# Stepwise mutation of a nanobody against an SRPBCC family protein from Nocardia

## Sequences and site

The target was an SRPBCC family protein from Nocardia, and the sequence shown may be one domain of it. The binder was a nanobody (VHH) of 124 residues.

Target sequence: MTTFDKAQQYLRGGGVDPNAAVHAIAHRTVHATADTLYDVLSDLASWPAQVRPTISAMAVSGPIAAGTRFDWTQPGGTAHSTLAVVDPGREVSWHGRAMWFTVVHRNVITPGPDSTCTMTSEESMDGVGIRLLYPPAKLERELQAWLADFATAAERRSGRRAD

Starting binder sequence: QVKLEESGGGLVQAGGSLRLSCAASERSFNIIFTAWFRQAPGAEREFVAVIFYIIDETYYADSVKGRFTISRDNAKVTVYLQMNNLKREDTAVYFCAVAEIVPSSDDFDFGFYWGQGTQVTVSS

Co-folded model of the target and the binder:
Amino acid sequence: MTTFDKAQQYLRGGGVDPNAAVHAIAHRTVHATADTLYDVLSDLASWPAQVRPTISAMAVSGPIAAGTRFDWTQPGGTAHSTLAVVDPGREVSWHGRAMWFTVVHRNVITPGPDSTCTMTSEESMDGVGIRLLYPPAKLERELQAWLADFATAAERRSGRRAD
Amino acid sequence: QVKLEESGGGLVQAGGSLRLSCAASERSFNIIFTAWFRQAPGAEREFVAVIFYIIDETYYADSVKGRFTISRDNAKVTVYLQMNNLKREDTAVYFCAVAEIVPSSDDFDFGFYWGQGTQVTVSS
Repeated sequence: MTTFDKAQQYLRGGGVDPNAAVHAIAHRTVHATADTLYDVLSDLASWPAQVRPTISAMAVSGPIAAGTRFDWTQPGGTAHSTLAVVDPGREVSWHGRAMWFTVVHRNVITPGPDSTCTMTSEESMDGVGIRLLYPPAKLERELQAWLADFATAAERRSGRRAD
Repeated sequence: QVKLEESGGGLVQAGGSLRLSCAASERSFNIIFTAWFRQAPGAEREFVAVIFYIIDETYYADSVKGRFTISRDNAKVTVYLQMNNLKREDTAVYFCAVAEIVPSSDDFDFGFYWGQGTQVTVSS
């Protein structure tokens, strides 16, 4: 069974790679509805302009669905990723490769009260030397920054309409 | 800031060999790894090989395993890529990259530095 097939199985089973050298998870309350956050999260092409200006390139191979590939560049390099779970209002998750590392990344949305939701981001990274480059504490801080960017974008979309 | 200079590229017939060099502008004891990447015309830059200094390990892309060898000199200033049994699909600009520990916080951060590239062309 290939690395690709294993990553698909992990994500479809509701997890990341349990055997990866590095793992982190983070949560954040978002002051927007789950549907609003999902619209931001699933609109990959909008990420550079609307969510994370440090994303310098984004190329999406087709409609947002399981199996859609996307190539994107952040500081530290280009990732070649494949969407594995696309569950409207609930989850956008993928796996990919950057340099020699395999990455599995889950983003789950849980609806909450008063037009809020919780975004949970979980990531595993594996490959020679990954613990030197991405200790778990560093990865957790990067997930918190990731969550903050998506929360800000979703809250802005909600606040802009309520202005 | 570390500056990198690749050399050793050129034109070679299929089945031939080349040795690429990646030289740092000054010796640094903070280098974590040196890696080689390549970019063929119209393609994305792809990983070729890496050498990690602290754990003394190497790793290769499947497409080059058994044909390419990454190594370093005793002074740890120059990293080499020995490329044997070259194929047309190895034609690309080859880049070295270095990760260096950067003091910034309680965690390790990296400076990631790229060379300007050296052309390798494999003819039939």

Residues are numbered sequentially along each chain as shown, not by an antibody scheme. Every structure and every binding outcome described here was computed, and none was measured. Whether any of these designs really binds is unknown.

In the starting model, the binder sat against a largely apolar patch of the target with a basic edge. Target W100, on a loop, was the centre of the patch. Binder F33 (CDR1), V50, F52 and Y59 (all CDR2) and the framework residue F47 all packed against it. Target M99, next to W100, was covered by binder F37, F47 and F112. Binder F52 and Y59 also reached target V128, and F52 reached G129. On the helical side, binder F33 and F110 (CDR3) packed on target L133, while binder D107 and D109 formed salt bridges with target R141 and K138. Binder E44 lay on target H80 but close to D71, which carries the same charge.

Each step below was built on the baseline, meaning the best design so far. The first baseline was the starting binder.

## Step 1: F33L

Binder F33, in CDR1, packed on target W100 and L133. The mutation kept the residue apolar but removed its aromatic ring.

The F33L variant was predicted to be a looser binder than the baseline, which stayed unchanged. L33 still touched both W100 and L133, but the pose shifted, and binder F52 lost its packing on W100 and V128. A likely reason is that leucine, lacking a flat ring, filled the space beside the tryptophan less well.

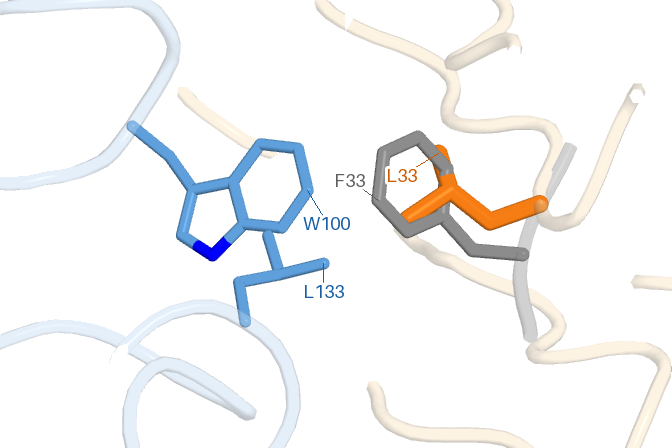
Close-up of F33L with target W100 and L133; the old side chain is gray, the new one orange and the target's residues blue. These views use one predicted model apiece and draw its polar contacts as dashes; the text goes by what most predictions agree on, which may be fewer bonds.

## Step 2: A35P and D109G

Binder A35, in CDR1, made only slight contact with target W100. Binder D109, in CDR3, held a salt bridge with target K138.

The predicted binding outlook for the pair was strongly negative, and the baseline was kept. Neither P35 nor G109 made a steady contact with the target. Glycine has no side chain to carry a charge, so the loss of the salt bridge to K138 may have contributed, but the share owed to each mutation is unknown.

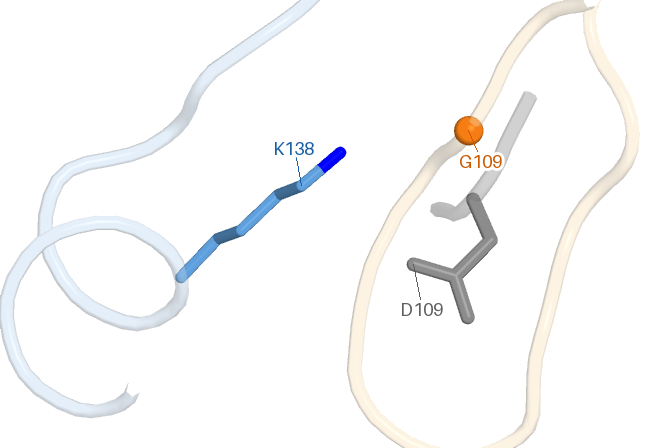
Close-up of D109G with target K138.

## Step 3: F33M and F110L

Both mutations replaced a phenylalanine with a flexible, non-aromatic side chain. Binder F33 packed on target W100 and L133, and binder F110, in CDR3, packed on L133.

With F33M and F110L, the binder was predicted to hold the target less strongly, so neither was carried forward. M33 lost W100 and kept only a light touch on L133, whereas L110 still packed on L133. The salt bridge between binder D109 and target K138 also disappeared. The loss of aromatic contact with W100 is a plausible cause, though the pair was not separated.

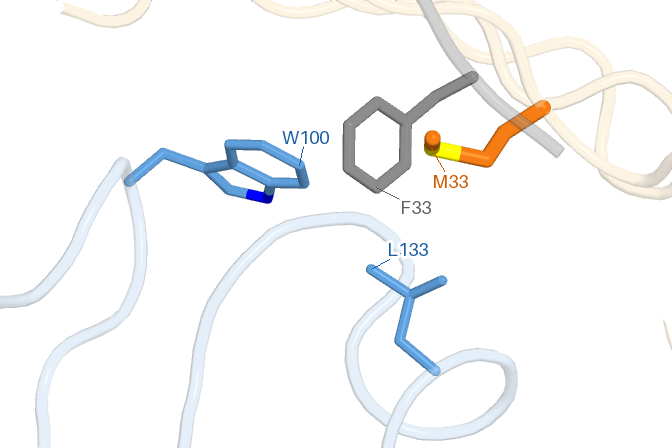
Close-up of F33M with target W100 and L133.

## Step 4: E57R and F110E

Binder E57, in CDR2, only grazed target V128. Binder F110 packed on target L133. One mutation reversed a charge, and the other put a charge in place of an aromatic ring.

In comparison to the baseline, the double mutant showed a large predicted loss of affinity, and the baseline stood. No reliable placement of the variant emerged, so its contacts cannot be read. Glutamate is a poor substitute for phenylalanine against a leucine, which may explain part of the loss, but E57R could also have contributed.

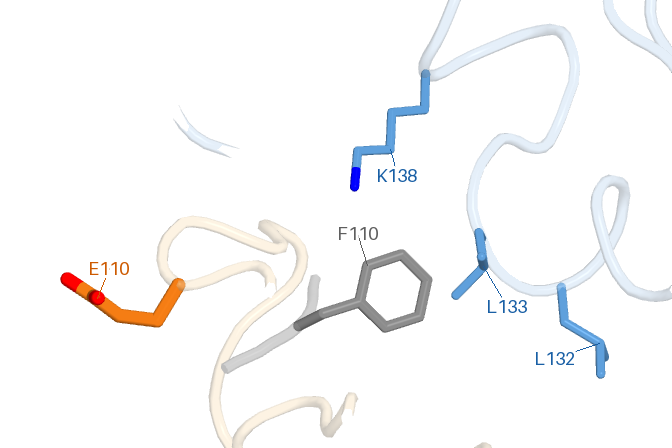
Close-up of F110E, with the variant laid onto the earlier design's pose, beside target L132, L133 and K138.

## Step 5: V50I

Binder V50, in CDR2, packed on target W100. Isoleucine is equally apolar and only slightly larger.

The V50I variant was predicted to be much looser than the baseline and was not kept. The prediction gave no dependable pose, so there were no new contacts to compare. Since polarity did not change, the added bulk is the likeliest problem.

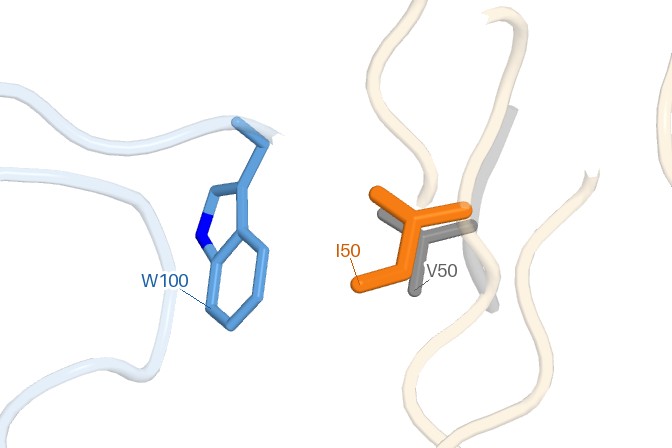
Close-up of V50I with target W100.

## Step 6: I101R and F108Y

Both positions lie in CDR3. Binder I101 had no steady contact with the target, and binder F108 only brushed target K138.

The predicted binding outlook was positive, and both mutations were carried into a new baseline. Y108 packed on target P135 and K138, and its backbone formed a hydrogen bond with K138. R101 still made no steady contact. The salt bridges from D107 to R141 and from D109 to K138 were both lost, so the gain did not come from those charge pairs. The fuller contact at position 108 probably helped, but the effect of I101R was not isolated.

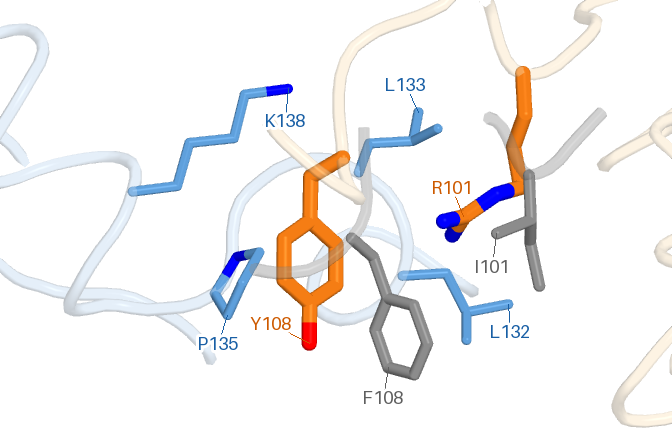
Close-up of F108Y and I101R with target L132, L133, P135 and K138.

## Step 7: F33L and D106G

In the new baseline, binder F33 packed on target M99, W100 and L133, and binder D106, in CDR3, formed a salt bridge with target R141.

If edited by F33L and D106G, the binder was predicted to bind less strongly, and the baseline remained in place. L33 kept only L133, and G106 made no steady contact. Binder D107 took up a salt bridge with R141, while I32, F52 and I55 lost apolar contacts with L132 or L133. Because R141 still had an acidic partner, the thinner apolar packing is the more likely cause.

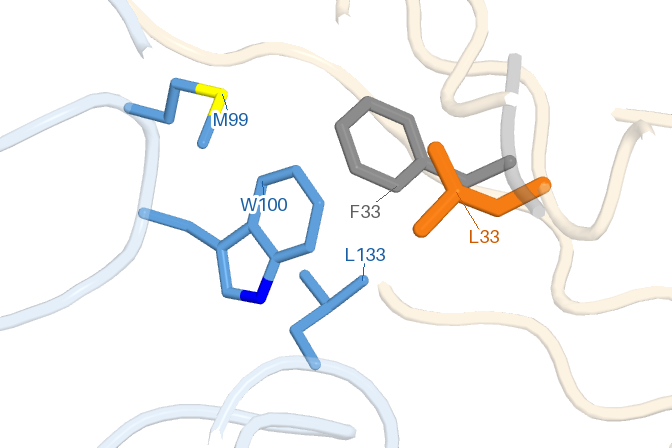
Close-up of F33L with target M99, W100 and L133.

## Step 8: F33W and Y108I

Binder F33 packed on target M99, W100 and L133. Binder Y108 packed on P135 and K138, with its backbone hydrogen-bonded to K138.

In comparison to the baseline, this variant showed a predicted loss of affinity, and neither mutation was kept. W33 stayed on M99 and W100 but no longer packed on L133. I108 packed on L132 and P135 and kept the backbone hydrogen bond, and D107 regained its salt bridge with R141. Tryptophan may have been too large to serve both sides of the site, although Y108I could be equally responsible.

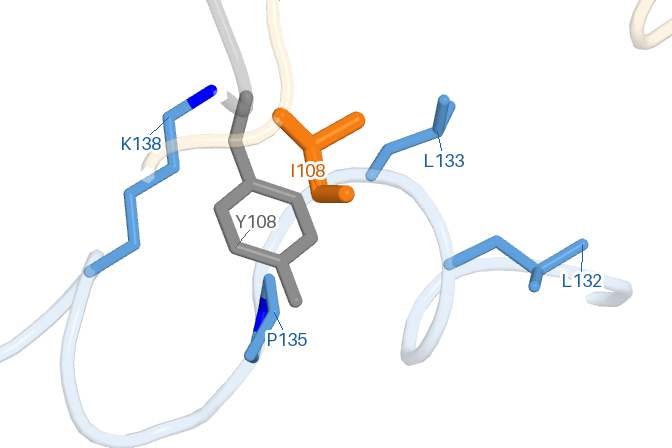
Close-up of Y108I with target L132, L133, P135 and K138.

## Step 9: I55A and F110I

Binder I55, in CDR2, packed on target L132. Binder F110 packed on target G76 and L133.

The variant was predicted to be looser than the baseline, which was retained. A55 made no steady contact, and I110 kept L133 but lost G76. Contacts from I32 to L133 and from F52 to L132 also went, as did the backbone hydrogen bond from Y108 to K138. Both new side chains are smaller, so reduced apolar cover over the leucines is a reasonable explanation.

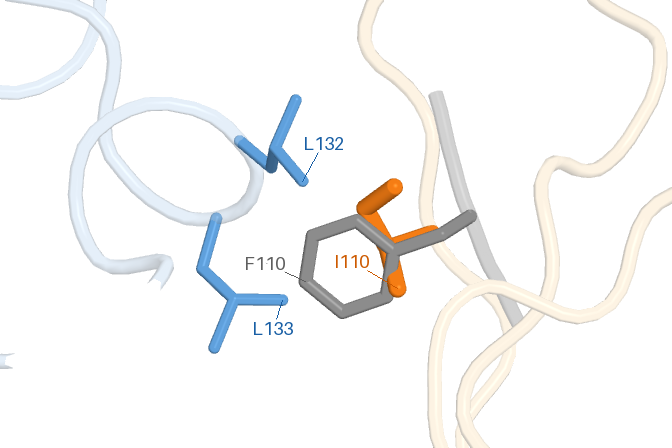
Close-up of F110I, with the old binder laid onto the new pose, beside target L132 and L133.

## Step 10: E57I

Binder E57 lightly touched target V128. The mutation exchanged a charged side chain for an apolar one.

The predicted binding outlook was positive, and E57I joined the baseline. I57 made the same light contact with V128, so the contacts themselves do not explain the gain. An apolar side chain may simply be better suited than a charged one to a place beside valine.

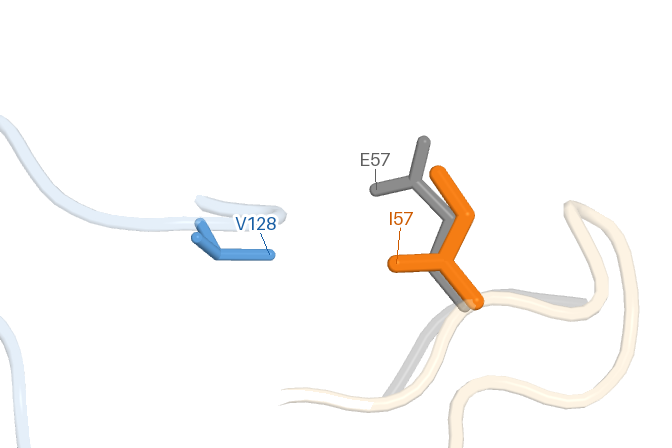
Close-up of E57I with target V128.

## Step 11: Y59N and Y108E

Binder Y59, in CDR2, packed on target W100 and V128. Binder Y108 packed on P135 and made its backbone hydrogen bond to K138.

Edited by Y59N and Y108E, the binder was predicted to bind far less strongly, and the baseline was unchanged. N59 kept V128 but lost W100. E108 packed on K138 and gained a salt bridge with R141, but lost P135 and the backbone hydrogen bond. The new charge pair evidently did not make up for the rest, and the loss of an aromatic ring at W100 may have mattered.

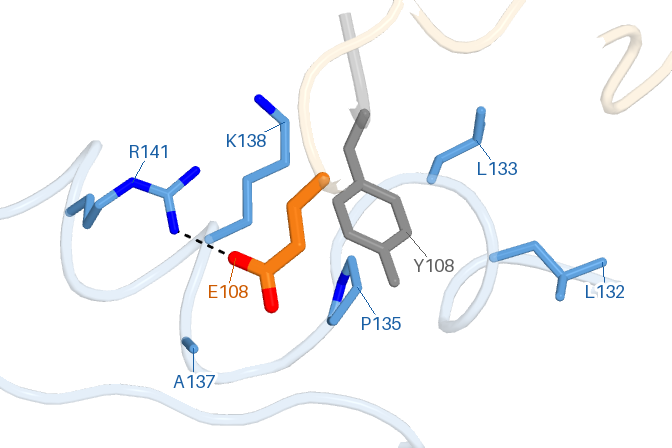
Close-up of Y108E with target L132, L133, P135, A137, K138 and R141.

## Step 12: I32Y and D109L

Binder I32, in CDR1, packed on target L132 and L133. Binder D109 now only skimmed K138.

In comparison to the baseline, the double mutant showed a large predicted loss of affinity and was set aside. The side chain of Y32 formed a hydrogen bond with the backbone of L132 and still packed on L133. L109 made no steady contact. Binder I55 lost L132, and F110 lost Y134. The larger, more polar tyrosine may have disturbed the apolar packing nearby, but D109L was not tested separately.

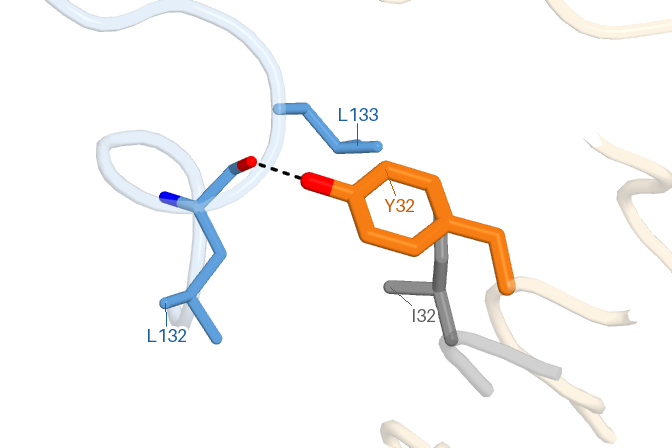
Close-up of I32Y with target L132 and L133.

## Step 13: V50R

Binder V50 packed on target W100. The mutation put a long, positively charged side chain at this position.

The V50R variant was predicted to be far looser than the baseline, which carried on as before. The binder could not be placed with confidence, so no new contacts can be described. Arginine's size and charge both probably count against it in a spot occupied by a small apolar residue.

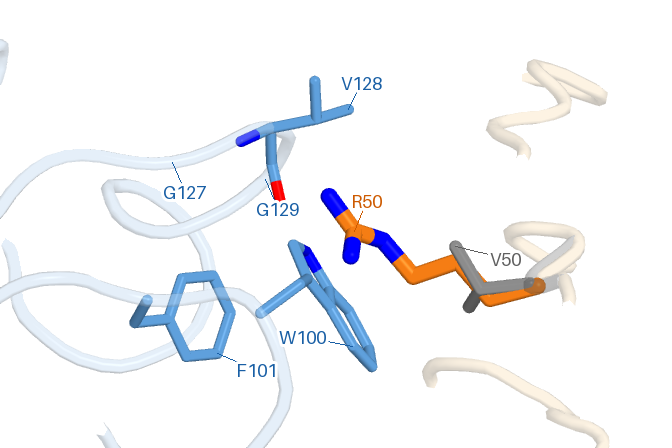
Close-up of V50R, with the variant laid onto the earlier design's pose, beside target W100, F101, G127, V128 and G129.

## Step 14: Y59F and F110G

Binder Y59 packed on target W100 and V128. Binder F110 packed on G76, L133 and Y134.

The predicted binding outlook was strongly negative, and neither mutation was adopted. The binder took up a different pose, in which F59 packed on M99 and W100 but not V128, and G110 had no steady contact. Removing the whole side chain at position 110 probably cost much of the apolar contact there, though Y59F may have added to the loss.

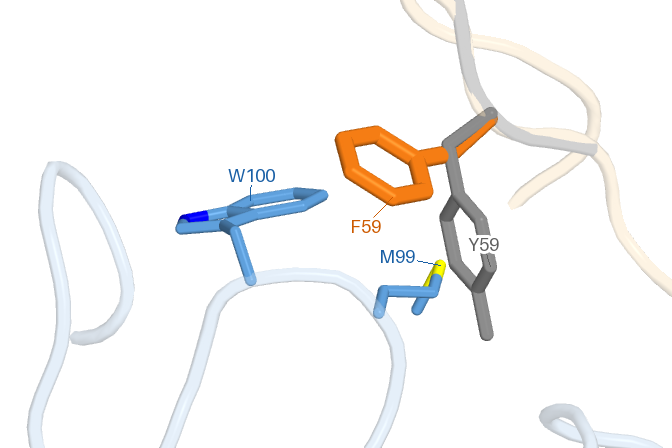
Close-up of Y59F, with the old binder laid onto the new pose, beside target M99 and W100.

## Step 15: V50I and F52L

Binder V50 packed on target W100. Binder F52, in CDR2, packed on W100, V128, G129 and L132.

With V50I and F52L, the binder was predicted to bind much less strongly, and the baseline held. I50 still packed on W100, but L52 lost W100 and only lightly touched V128, G129 and L133. Binder I32 also lost L132 and L133. The missing ring at position 52 may have contributed, but V50I alone had already carried a large predicted penalty.

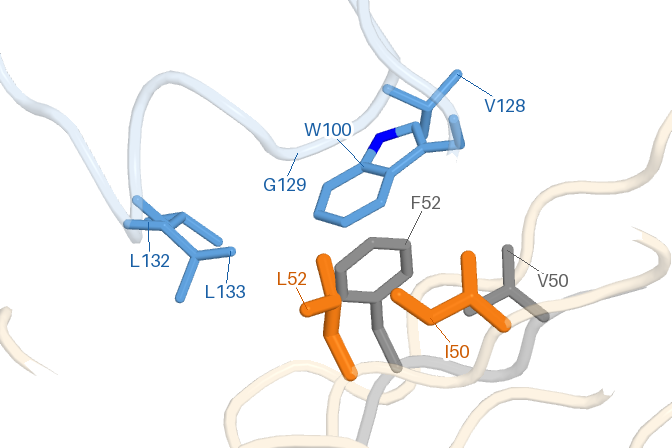
Close-up of F52L and V50I with target W100, V128, G129, L132 and L133.

## Step 16: A99M and F112L

Both positions lie in CDR3. Binder A99 had no steady contact with the target, and binder F112 packed on target M99.

In comparison to the baseline, this variant showed a predicted gain in affinity, and both mutations were carried forward. Binder M99 and L112 each packed on target G76, with L112 giving up target M99. Binder D107 gained a salt bridge with K138 and packed on K138 and R141, while I32 lost L132 and Y108 lost P135. The longer side chain at position 99 probably added apolar contact, but the two mutations were not separated.

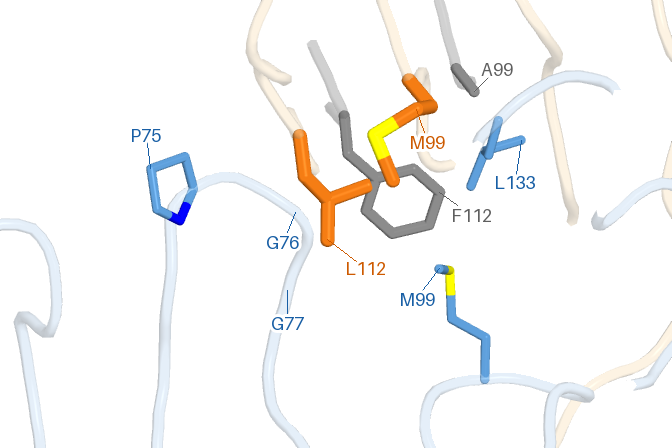
Close-up of F112L and A99M with target P75, G76, G77, M99 and L133.

## Final design

The best design overall was the one from step 16, carrying I101R, F108Y, E57I, A99M and F112L. It was predicted to bind far more strongly than the starting binder, with a confident pose. In this model, the side chain of R101 formed a hydrogen bond with the backbone of target L132, and that of Y108 did the same with the backbone of L133.

Final binder sequence: QVKLEESGGGLVQAGGSLRLSCAASERSFNIIFTAWFRQAPGAEREFVAVIFYIIDITYYADSVKGRFTISRDNAKVTVYLQMNNLKREDTAVYFCAVMERVPSSDDYDFGLYWGQGTQVTVSS

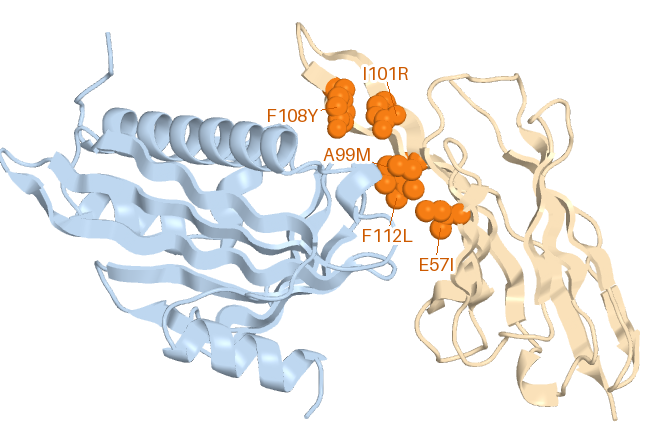
The whole final complex, with the target in pale blue, the binder in pale orange and the side chains that differ from the start as orange spheres.

## What this target wants from a binder

The predictions favor an apolar, largely aromatic surface over target W100 and its neighbours. Binder position 33 is best kept as phenylalanine: leucine alone was predicted to be worse, and methionine and tryptophan also fared worse, each alongside a second mutation. Position 50 calls for valine, since both isoleucine and arginine were heavily penalized on their own. Phenylalanine at 52 and tyrosine at 59 also look worth keeping, though their replacements were tested only in pairs.

Facing target L133 and G76, phenylalanine at 110 is the safest choice. Leucine, isoleucine, glycine and glutamate all appeared in weaker predicted designs, but always with another mutation. Isoleucine at 32 and 55 supports the same leucine-rich side, with similar uncertainty.

Near target P135 and K138, tyrosine at 108 is favored over phenylalanine, isoleucine or glutamate, again from paired mutations. An apolar residue at 57 has firmer support, because E57I was tested alone. Methionine at 99 and leucine at 112 are favored only as a pair.

Target K138 and R141 suit an acidic partner, a role D107 fills in the final model, although E142 nearby carries the same charge as that aspartate. Salt bridges alone are a poor guide: one favorable step lost two of them, and an unfavorable one gained one. The main things to avoid are added bulk or charge at position 50, and the loss of aromatic cover over W100.